# Mutating a nanobody against TusB

The target is protein TusB from Moorella.

Target sequence: MLVLLTRSPFQRQDYRRNLQLAMTQPGSEVILIQDAVLALHKAPADYQEMVDQARVQGINFYALAADLEARGLDTKATYPGTRVIDYGEMVDLAVKHGKVL

Starting nanobody (VHH), numbered sequentially along the chain: EVQLVESGGGLVQPGGSLRLSCAASDYPFSTSPFGWYRQAPGKGREFVAAISKSGNTNYADSVKGRFTISRDNSKNTVYLQMNSLRAEDTAVYYCAALKSPYLPGLYWGQGTQVTVSS

Backbone model:
Amino acid sequence: MLVLLTRSPFQRQDYRRNLQLAMTQPGSEVILIQDAVLALHKAPADYQEMVDQARVQGINFYALAADLEARGLDTKATYPGTRVIDYGEMVDLAVKHGKVL
Amino acid sequence: EVQLVESGGGLVQPGGSLRLSCAASDYPFSTSPFGWYRQAPGKGREFVAAISKSGNTNYADSVKGRFTISRDNSKNTVYLQMNSLRAEDTAVYYCAALKSPYLPGLYWGQGTQVTVSS
């Protein structure tokens, strides 16, 4: 399953439900887009705990470079547990998965 | 050097129970999540259970209700209580931990064999 997070975890807490769903589906992956990429600058401790648990379950996290750039965040930096990707890579992930949430 | 050492595996009859342990050394145990995976002969490694640093748990559907993951931060140890064991639970069980706060990848233990047979 491919999960798209679109909101900052400080603004909304629906990431909890979405990450819980991803963790029930082996091979799920998560992409941060839009305001969700702000989590790479600062995030609540509860968010990072859930991300770390998902990672030990083999769930990979990605962030869209265009959305980082639009928000003044460095697209070349190394972010905790999350790989920066371009639009082409995001399309590849969407093609790979049969269910997008 | 980070080490994860699994123990507690063995031969057990169907319907039986086993408790696996994973002792972690040189690792920031109390602030880290852990997972259990298993690999049956000729198959890929599959997720079994995970526990967050705060004790929140998640399970694969095939083991939910039969297996319980737990942790003891004072002993740097993660446990897997396995009840109502079935032949399909036969596998090498591996403990897993995050390799880095930044990069993908897991540390793995050497594994402990669980065999469920009449």

Every structure and every effect on binding described here comes from computation rather than experiment.

## Variant 1

Problem: The starting nanobody is the first template. How does it fare with Ser54Trp in CDR2 and Ala96Ser in CDR3?

Solution: The modelled interaction gets much weaker. Trp54 still hydrogen-bonds to target Glu49 and now packs against it, but Ser54's backbone bond is lost, as is binder Ser52's packing there. Position 96 only grazes target Val56 either way. Crowding by tryptophan is plausible, though neither mutation is isolated.

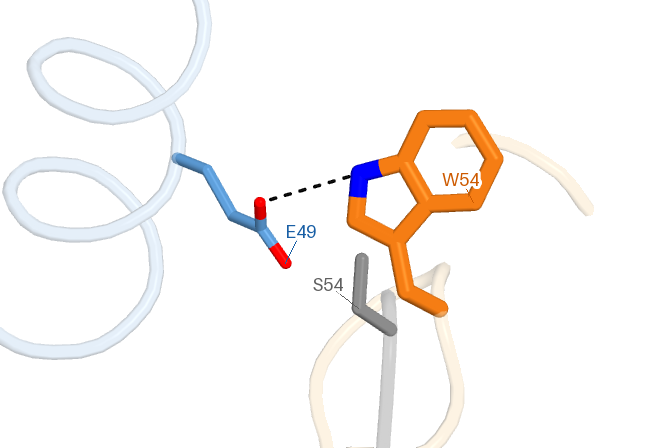
Ser54Trp beside target Glu49, with the old side chain gray, the new one orange and the target's residues blue. Each close-up shows one of several predicted models, with close polar atoms joined by dashes; the text counts only contacts that most of the models share.

## Variant 2

Problem: What follows from Ser52Tyr in CDR2 with Pro101Met in CDR3?

Solution: The variant underperforms badly in silico. In the template, Ser52 hydrogen-bonds to target Glu49 and packs against Glu49 and Gln53, while Pro101 bonds backbone to backbone with target Gly81. The variant has no reliable pose, so its contacts cannot explain the loss.

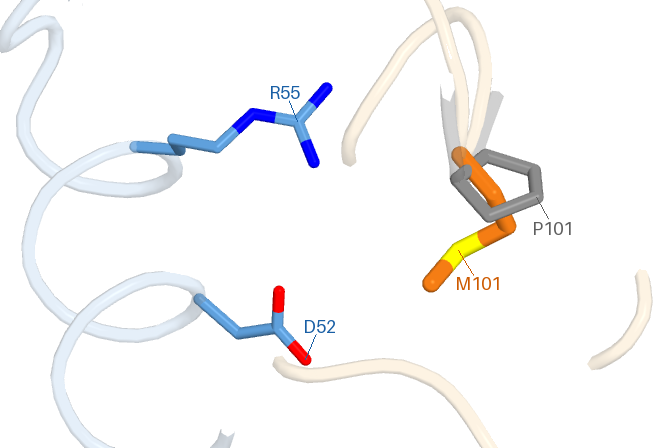
Pro101Met with target Asp52 and Arg55.

## Variant 3

Problem: What does Lys53Ser in CDR2 do?

Solution: The predicted effect is negative. Lys53 rests against target Glu49, whereas serine finds no steady contact and the nanobody sits differently. A long, positive side chain may help position the loop beside this acidic residue.

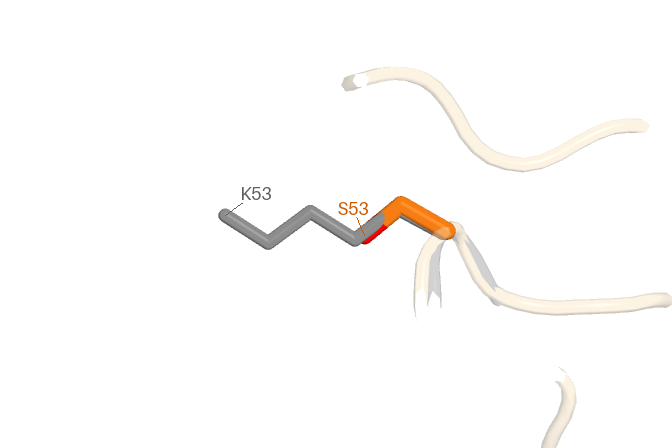
Lys53Ser, with the old binder laid onto the new pose.

## Variant 4

Problem: How do Thr57Gly in CDR2 and Pro101Glu in CDR3 fare together?

Solution: The modelled interaction is about as strong, and the template stays. Position 57 only brushes target Gln53 before and after. Glu101 keeps the backbone bond to target Gly81 and adds one to Arg55, while binder Tyr37 loses its bond to target Gly58. These changes may offset each other.

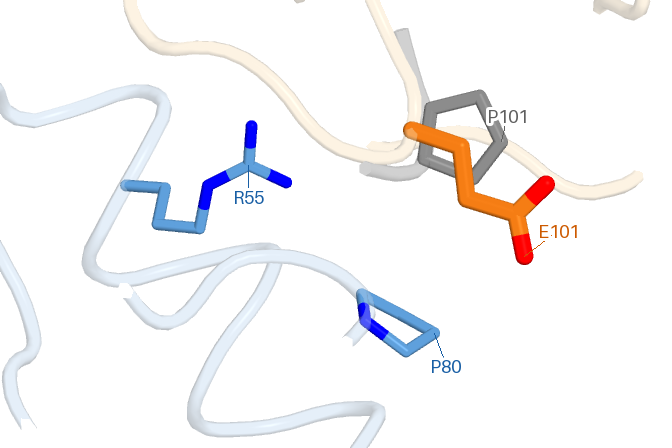
Pro101Glu with target Arg55 and Pro80.

## Variant 5

Problem: What about Thr57Gly alone?

Solution: The predicted effect is neutral, and the mutation is not kept. Threonine and glycine both merely skim target Gln53, suggesting that this side chain contributes little.

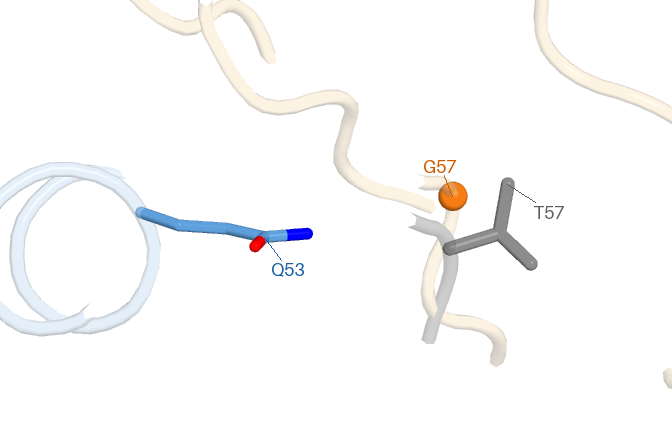
Thr57Gly near target Gln53.

## Variant 6

Problem: What happens with Asn56Ser in CDR2 and Pro101Arg in CDR3?

Solution: The variant roughly matches the template in silico and is set aside. Position 56 still bonds to target Gln53, and position 101 to target Gly81. Both use the binder's backbone, which probably explains why these side chains are tolerated.

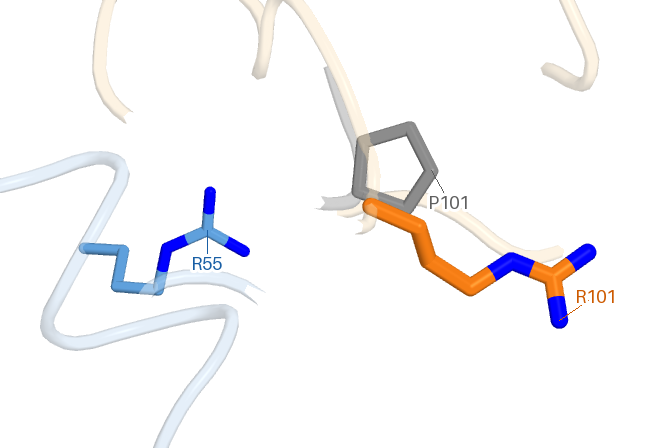
Pro101Arg with target Arg55.

## Variant 7

Problem: How does the template respond to Ala50Thr in CDR2 with Pro101Ser in CDR3?

Solution: The modelled interaction gets stronger, and this variant becomes the template. Ala50 packs against target Gln57; threonine keeps that contact, and also packs against and hydrogen-bonds to target Gln53. Ser101 gives up the backbone bond to target Gly81 and only grazes the surface. A small polar group suits these glutamines, making Thr50 the likelier contributor, but the mutations are not tested separately.

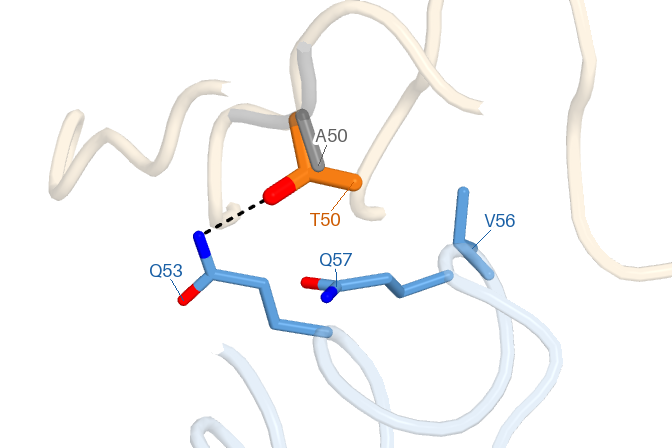
Ala50Thr among target Gln53, Val56 and Gln57.

## Variant 8

Problem: What do Ser54Asn in CDR2 and Ser101Tyr in CDR3 do?

Solution: Predicted binding hardly changes, so the template stays. Asn54 hydrogen-bonds to and packs against target Glu49 but lacks serine's backbone bond. Tyr101 lies against target Pro80 and bonds through its backbone to Arg55 and Gly81. Other contacts appear elsewhere, while binder Leu98 stops packing against target Asp52. The contacts alone do not explain the lack of gain.

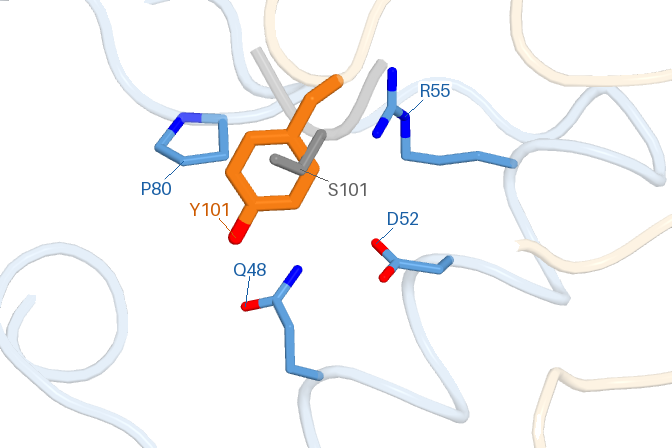
Ser101Tyr with target Gln48, Asp52, Arg55 and Pro80.

## Variant 9

Problem: What is the effect of Tyr102Gly in CDR3?

Solution: The variant outperforms the template in silico and replaces it. Tyrosine's packing against target Pro80 gives way to a bond between the backbones of Gly102 and target Gly81. Binder Ser100 and Leu103 lose their backbone bonds to target Arg55. Glycine's flexibility may let the loop meet Gly81 with less strain, outweighing those losses.

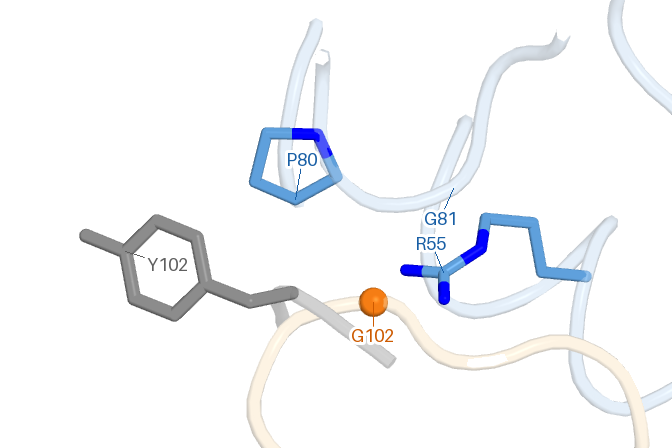
Tyr102Gly with target Arg55, Pro80 and Gly81.

## Variant 10

Problem: How does Leu98Pro in CDR3 fare?

Solution: The predicted effect is strongly negative. Leu98 packs across target Asp52, Arg55 and Val56, but proline misses Asp52. The pose shifts, and binder Pro33 and Tyr37 lose contacts. Gains elsewhere, including a salt bridge from binder Lys53 to target Asp52, do not compensate. Proline probably lacks leucine's reach and may distort the loop.

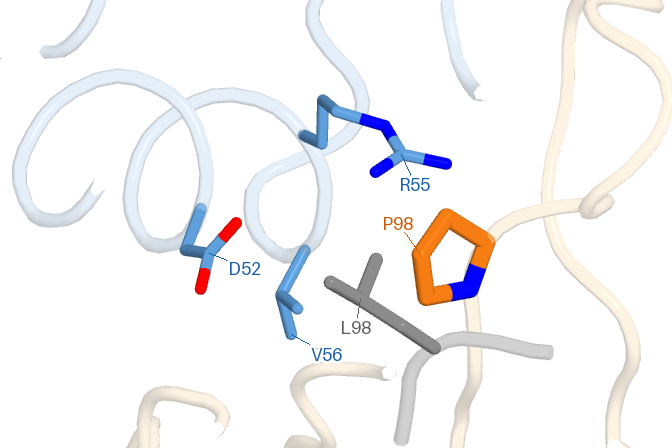
Leu98Pro with target Asp52, Arg55 and Val56.

## Variant 11

Problem: What results from Ser54Thr in CDR2 with Leu98Trp in CDR3?

Solution: In silico, the variant falls far below the template. No dependable pose emerges to show what replaces Ser54's bonds to target Glu49 or Leu98's packing. Tryptophan may be too bulky for leucine's place, although threonine could share the blame.

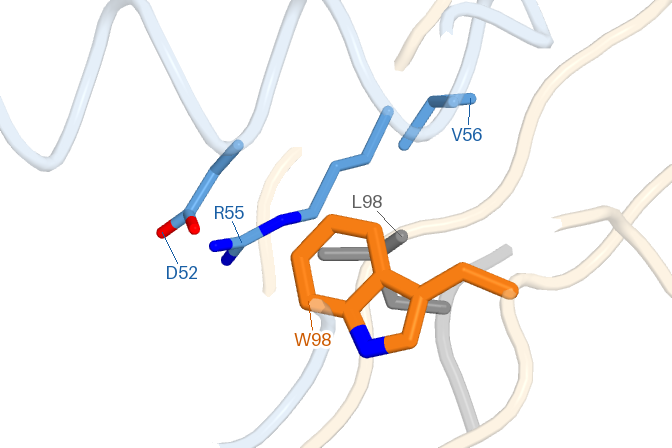
Leu98Trp with target Asp52, Arg55 and Val56.

## Variant 12

Problem: What if the same positions take charges, with Ser54Arg and Leu98Asp?

Solution: The modelled interaction weakens sharply. Arg54 trades serine's hydrogen bonds for packing and a salt bridge with target Glu49. Asp98 forms a salt bridge with target Arg55, but loses the Val56 packing and sits near the like-charged Asp52. Binder Pro33, Thr50 and Lys53 also lose some packing. Repulsion and a looser fit may outweigh the salt bridges.

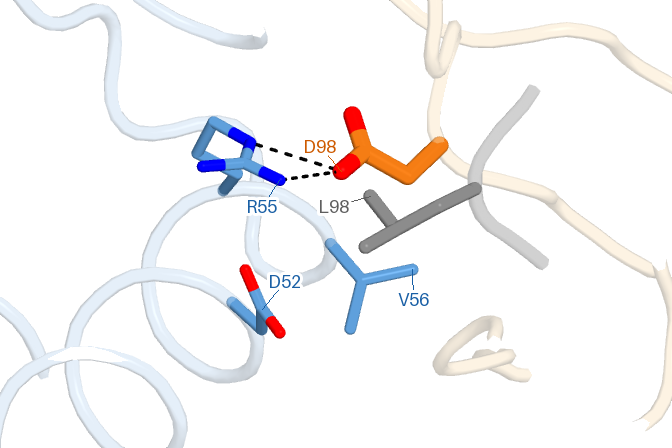
Leu98Asp with target Asp52, Arg55 and Val56.

## Variant 13

Problem: What does Pro33Trp in CDR1 do?

Solution: It has a large negative predicted effect. Pro33 nestles against target Asp52, Gln53 and Val56, whereas the variant cannot be placed with confidence. There may be no room for a large ring against this helix.

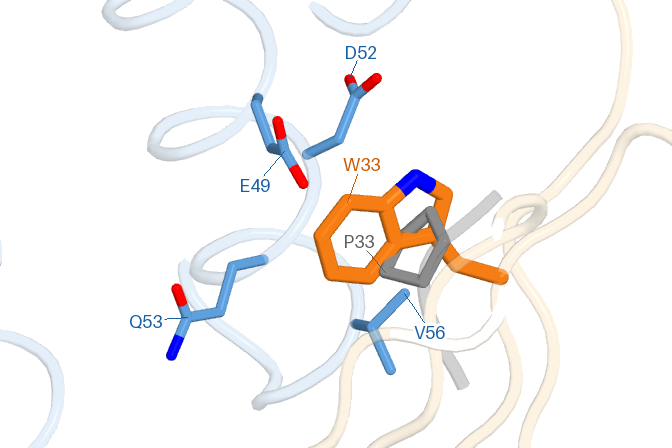
Pro33Trp with target Glu49, Asp52, Gln53 and Val56.

## Variant 14

Problem: How do the CDR2 mutations Ile51Met and Ser52Asn fare together?

Solution: They underperform severely in silico. The nanobody adopts another pose, in which Asn52 only brushes target Gln57 and serine's contacts with Glu49 and Gln53 are gone. Position 51 is marginal in both poses, so suspicion falls mainly on position 52.

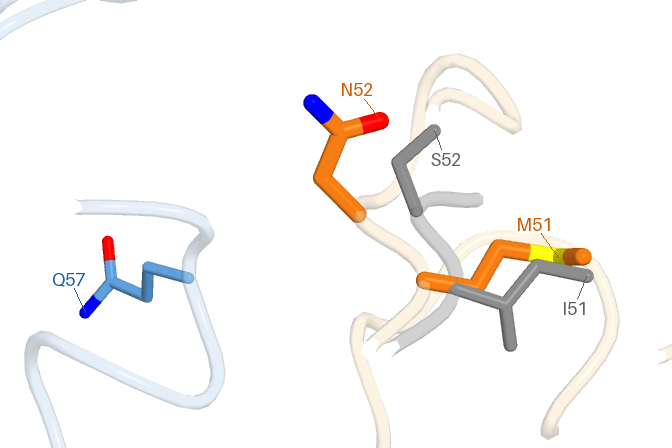
Ser52Asn and Ile51Met with target Gln57, the old binder laid onto the new pose.

## Variant 15

Problem: What happens with Leu98Ser in CDR3?

Solution: The modelled interaction becomes far weaker. In a different pose, Ser98 hydrogen-bonds to target Gln53 and Gln57 instead of covering Asp52, Arg55 and Val56. Polar contacts seem a poor substitute for leucine's shape and nonpolar surface.

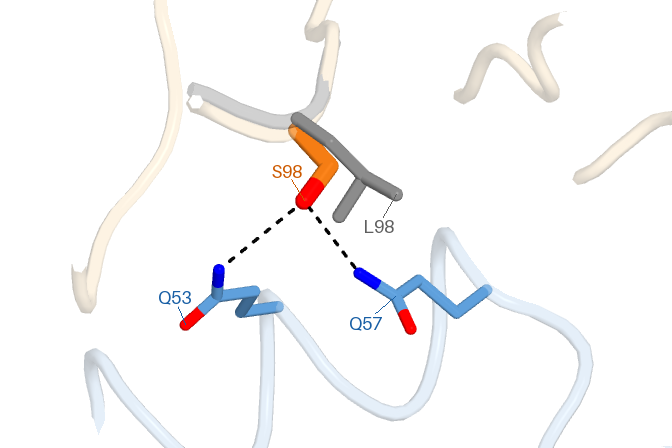
Leu98Ser with target Gln53 and Gln57, the old binder laid onto the new pose.

## Variant 16

Problem: How does Ser52Lys in CDR2 compare with the template?

Solution: It underperforms by a wide margin in silico. Lysine could in principle pair with serine's partner, target Glu49, but the pose changes and it lies against target Gly58. It is probably too long for the original site.

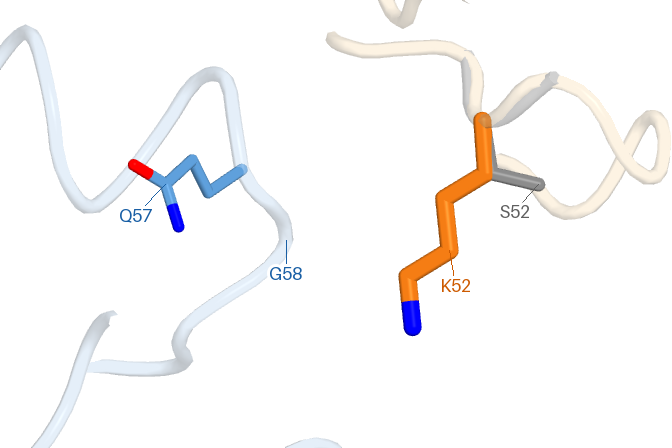
Ser52Lys with target Gln57 and Gly58, the old binder laid onto the new pose.

## Variant 17

Problem: What does Ser52Asn do alone?

Solution: The predicted effect is heavily negative. The pose changes, and Asn52 has no steady contact to replace serine's hold on target Glu49 and Gln53. This loss needs no help from Ile51Met, and suggests that even a modestly larger polar residue fits poorly.

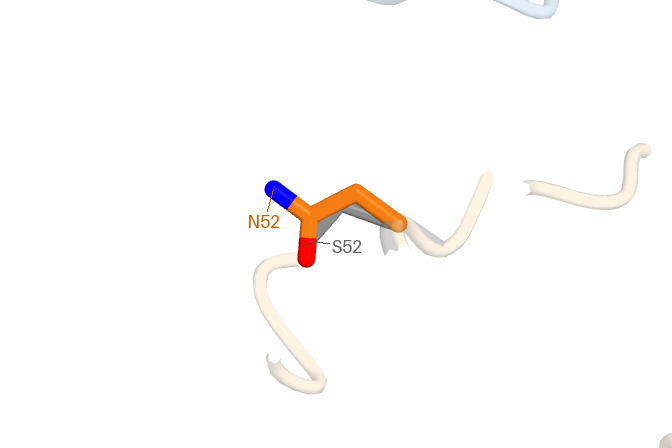
Ser52Asn, with the old binder laid onto the new pose.

## Variant 18

Problem: What follows from Pro33Glu in CDR1 with Asn58Asp in CDR2?

Solution: The modelled interaction gets much weaker. In the template, Pro33 packs against the target helix, and Asn58 hydrogen-bonds to target Gln57 and the Met23 backbone. The variant yields no trustworthy pose. Glu33 might repel target Glu49 and Asp52, and Asp58 lacks asparagine's side-chain hydrogen-bond donor, but neither cause is isolated.

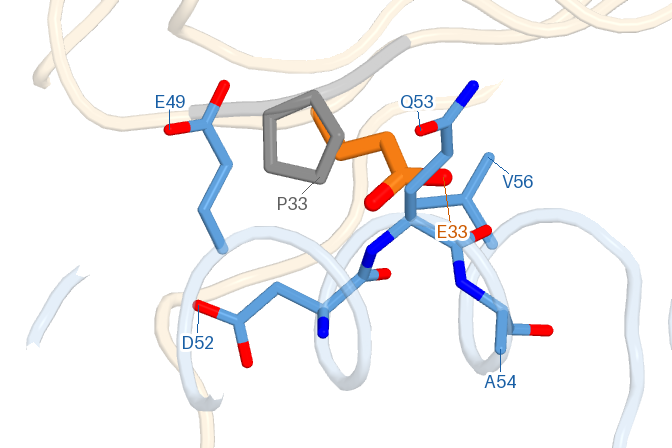
Pro33Glu with target Glu49, Asp52, Gln53, Ala54 and Val56, the variant laid onto the template's pose.

## The resulting design

The best design is variant 9, which carries Ala50Thr, Pro101Ser and Tyr102Gly. It outperforms the starting nanobody in silico, and its interface is confidently predicted.

Final sequence: EVQLVESGGGLVQPGGSLRLSCAASDYPFSTSPFGWYRQAPGKGREFVATISKSGNTNYADSVKGRFTISRDNSKNTVYLQMNSLRAEDTAVYYCAALKSSGLPGLYWGQGTQVTVSS

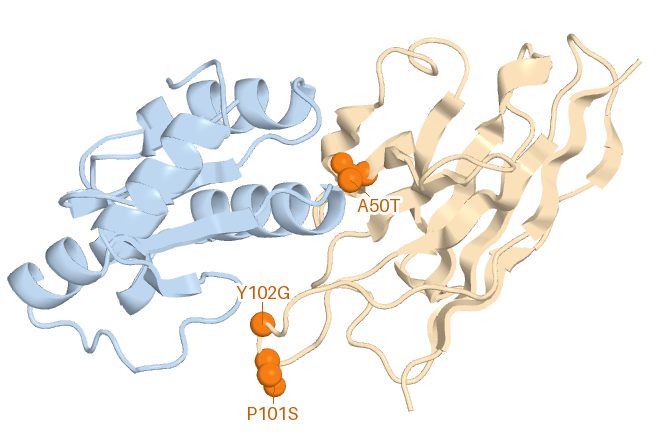
The final complex, with the target pale blue, the binder pale orange and side chains that differ from the start as orange spheres.

## What this target wants

The predictions favor a close fit along the target helix from Glu49 to Gln57. On the binder, compact Pro33 and aliphatic Leu98 and Leu106 pack around target Val56. Small hydroxyl residues, Ser52 and Ser54, hydrogen-bond to target Glu49, with the long Lys53 alongside. Binder Thr50 and Asn58 offer neutral polar groups to target Gln53 and Gln57. The aromatic framework residues Tyr37 and Phe47, never mutated here, also pack against that Gln57.

In the binder's CDR3, the models prefer glycine to tyrosine at 102, where the backbone meets target Gly81. Position 101 accepts several kinds of side chain.

The predictions argue against enlarging binder Ser52, replacing Leu98, shortening Lys53 to serine or adding bulk at 33. Paired mutations also cast doubt on large residues at 54 and acids at 33 or 58. Overall, they favor preserving the pose and its packing over adding salt bridges or hydrogen bonds that disturb them.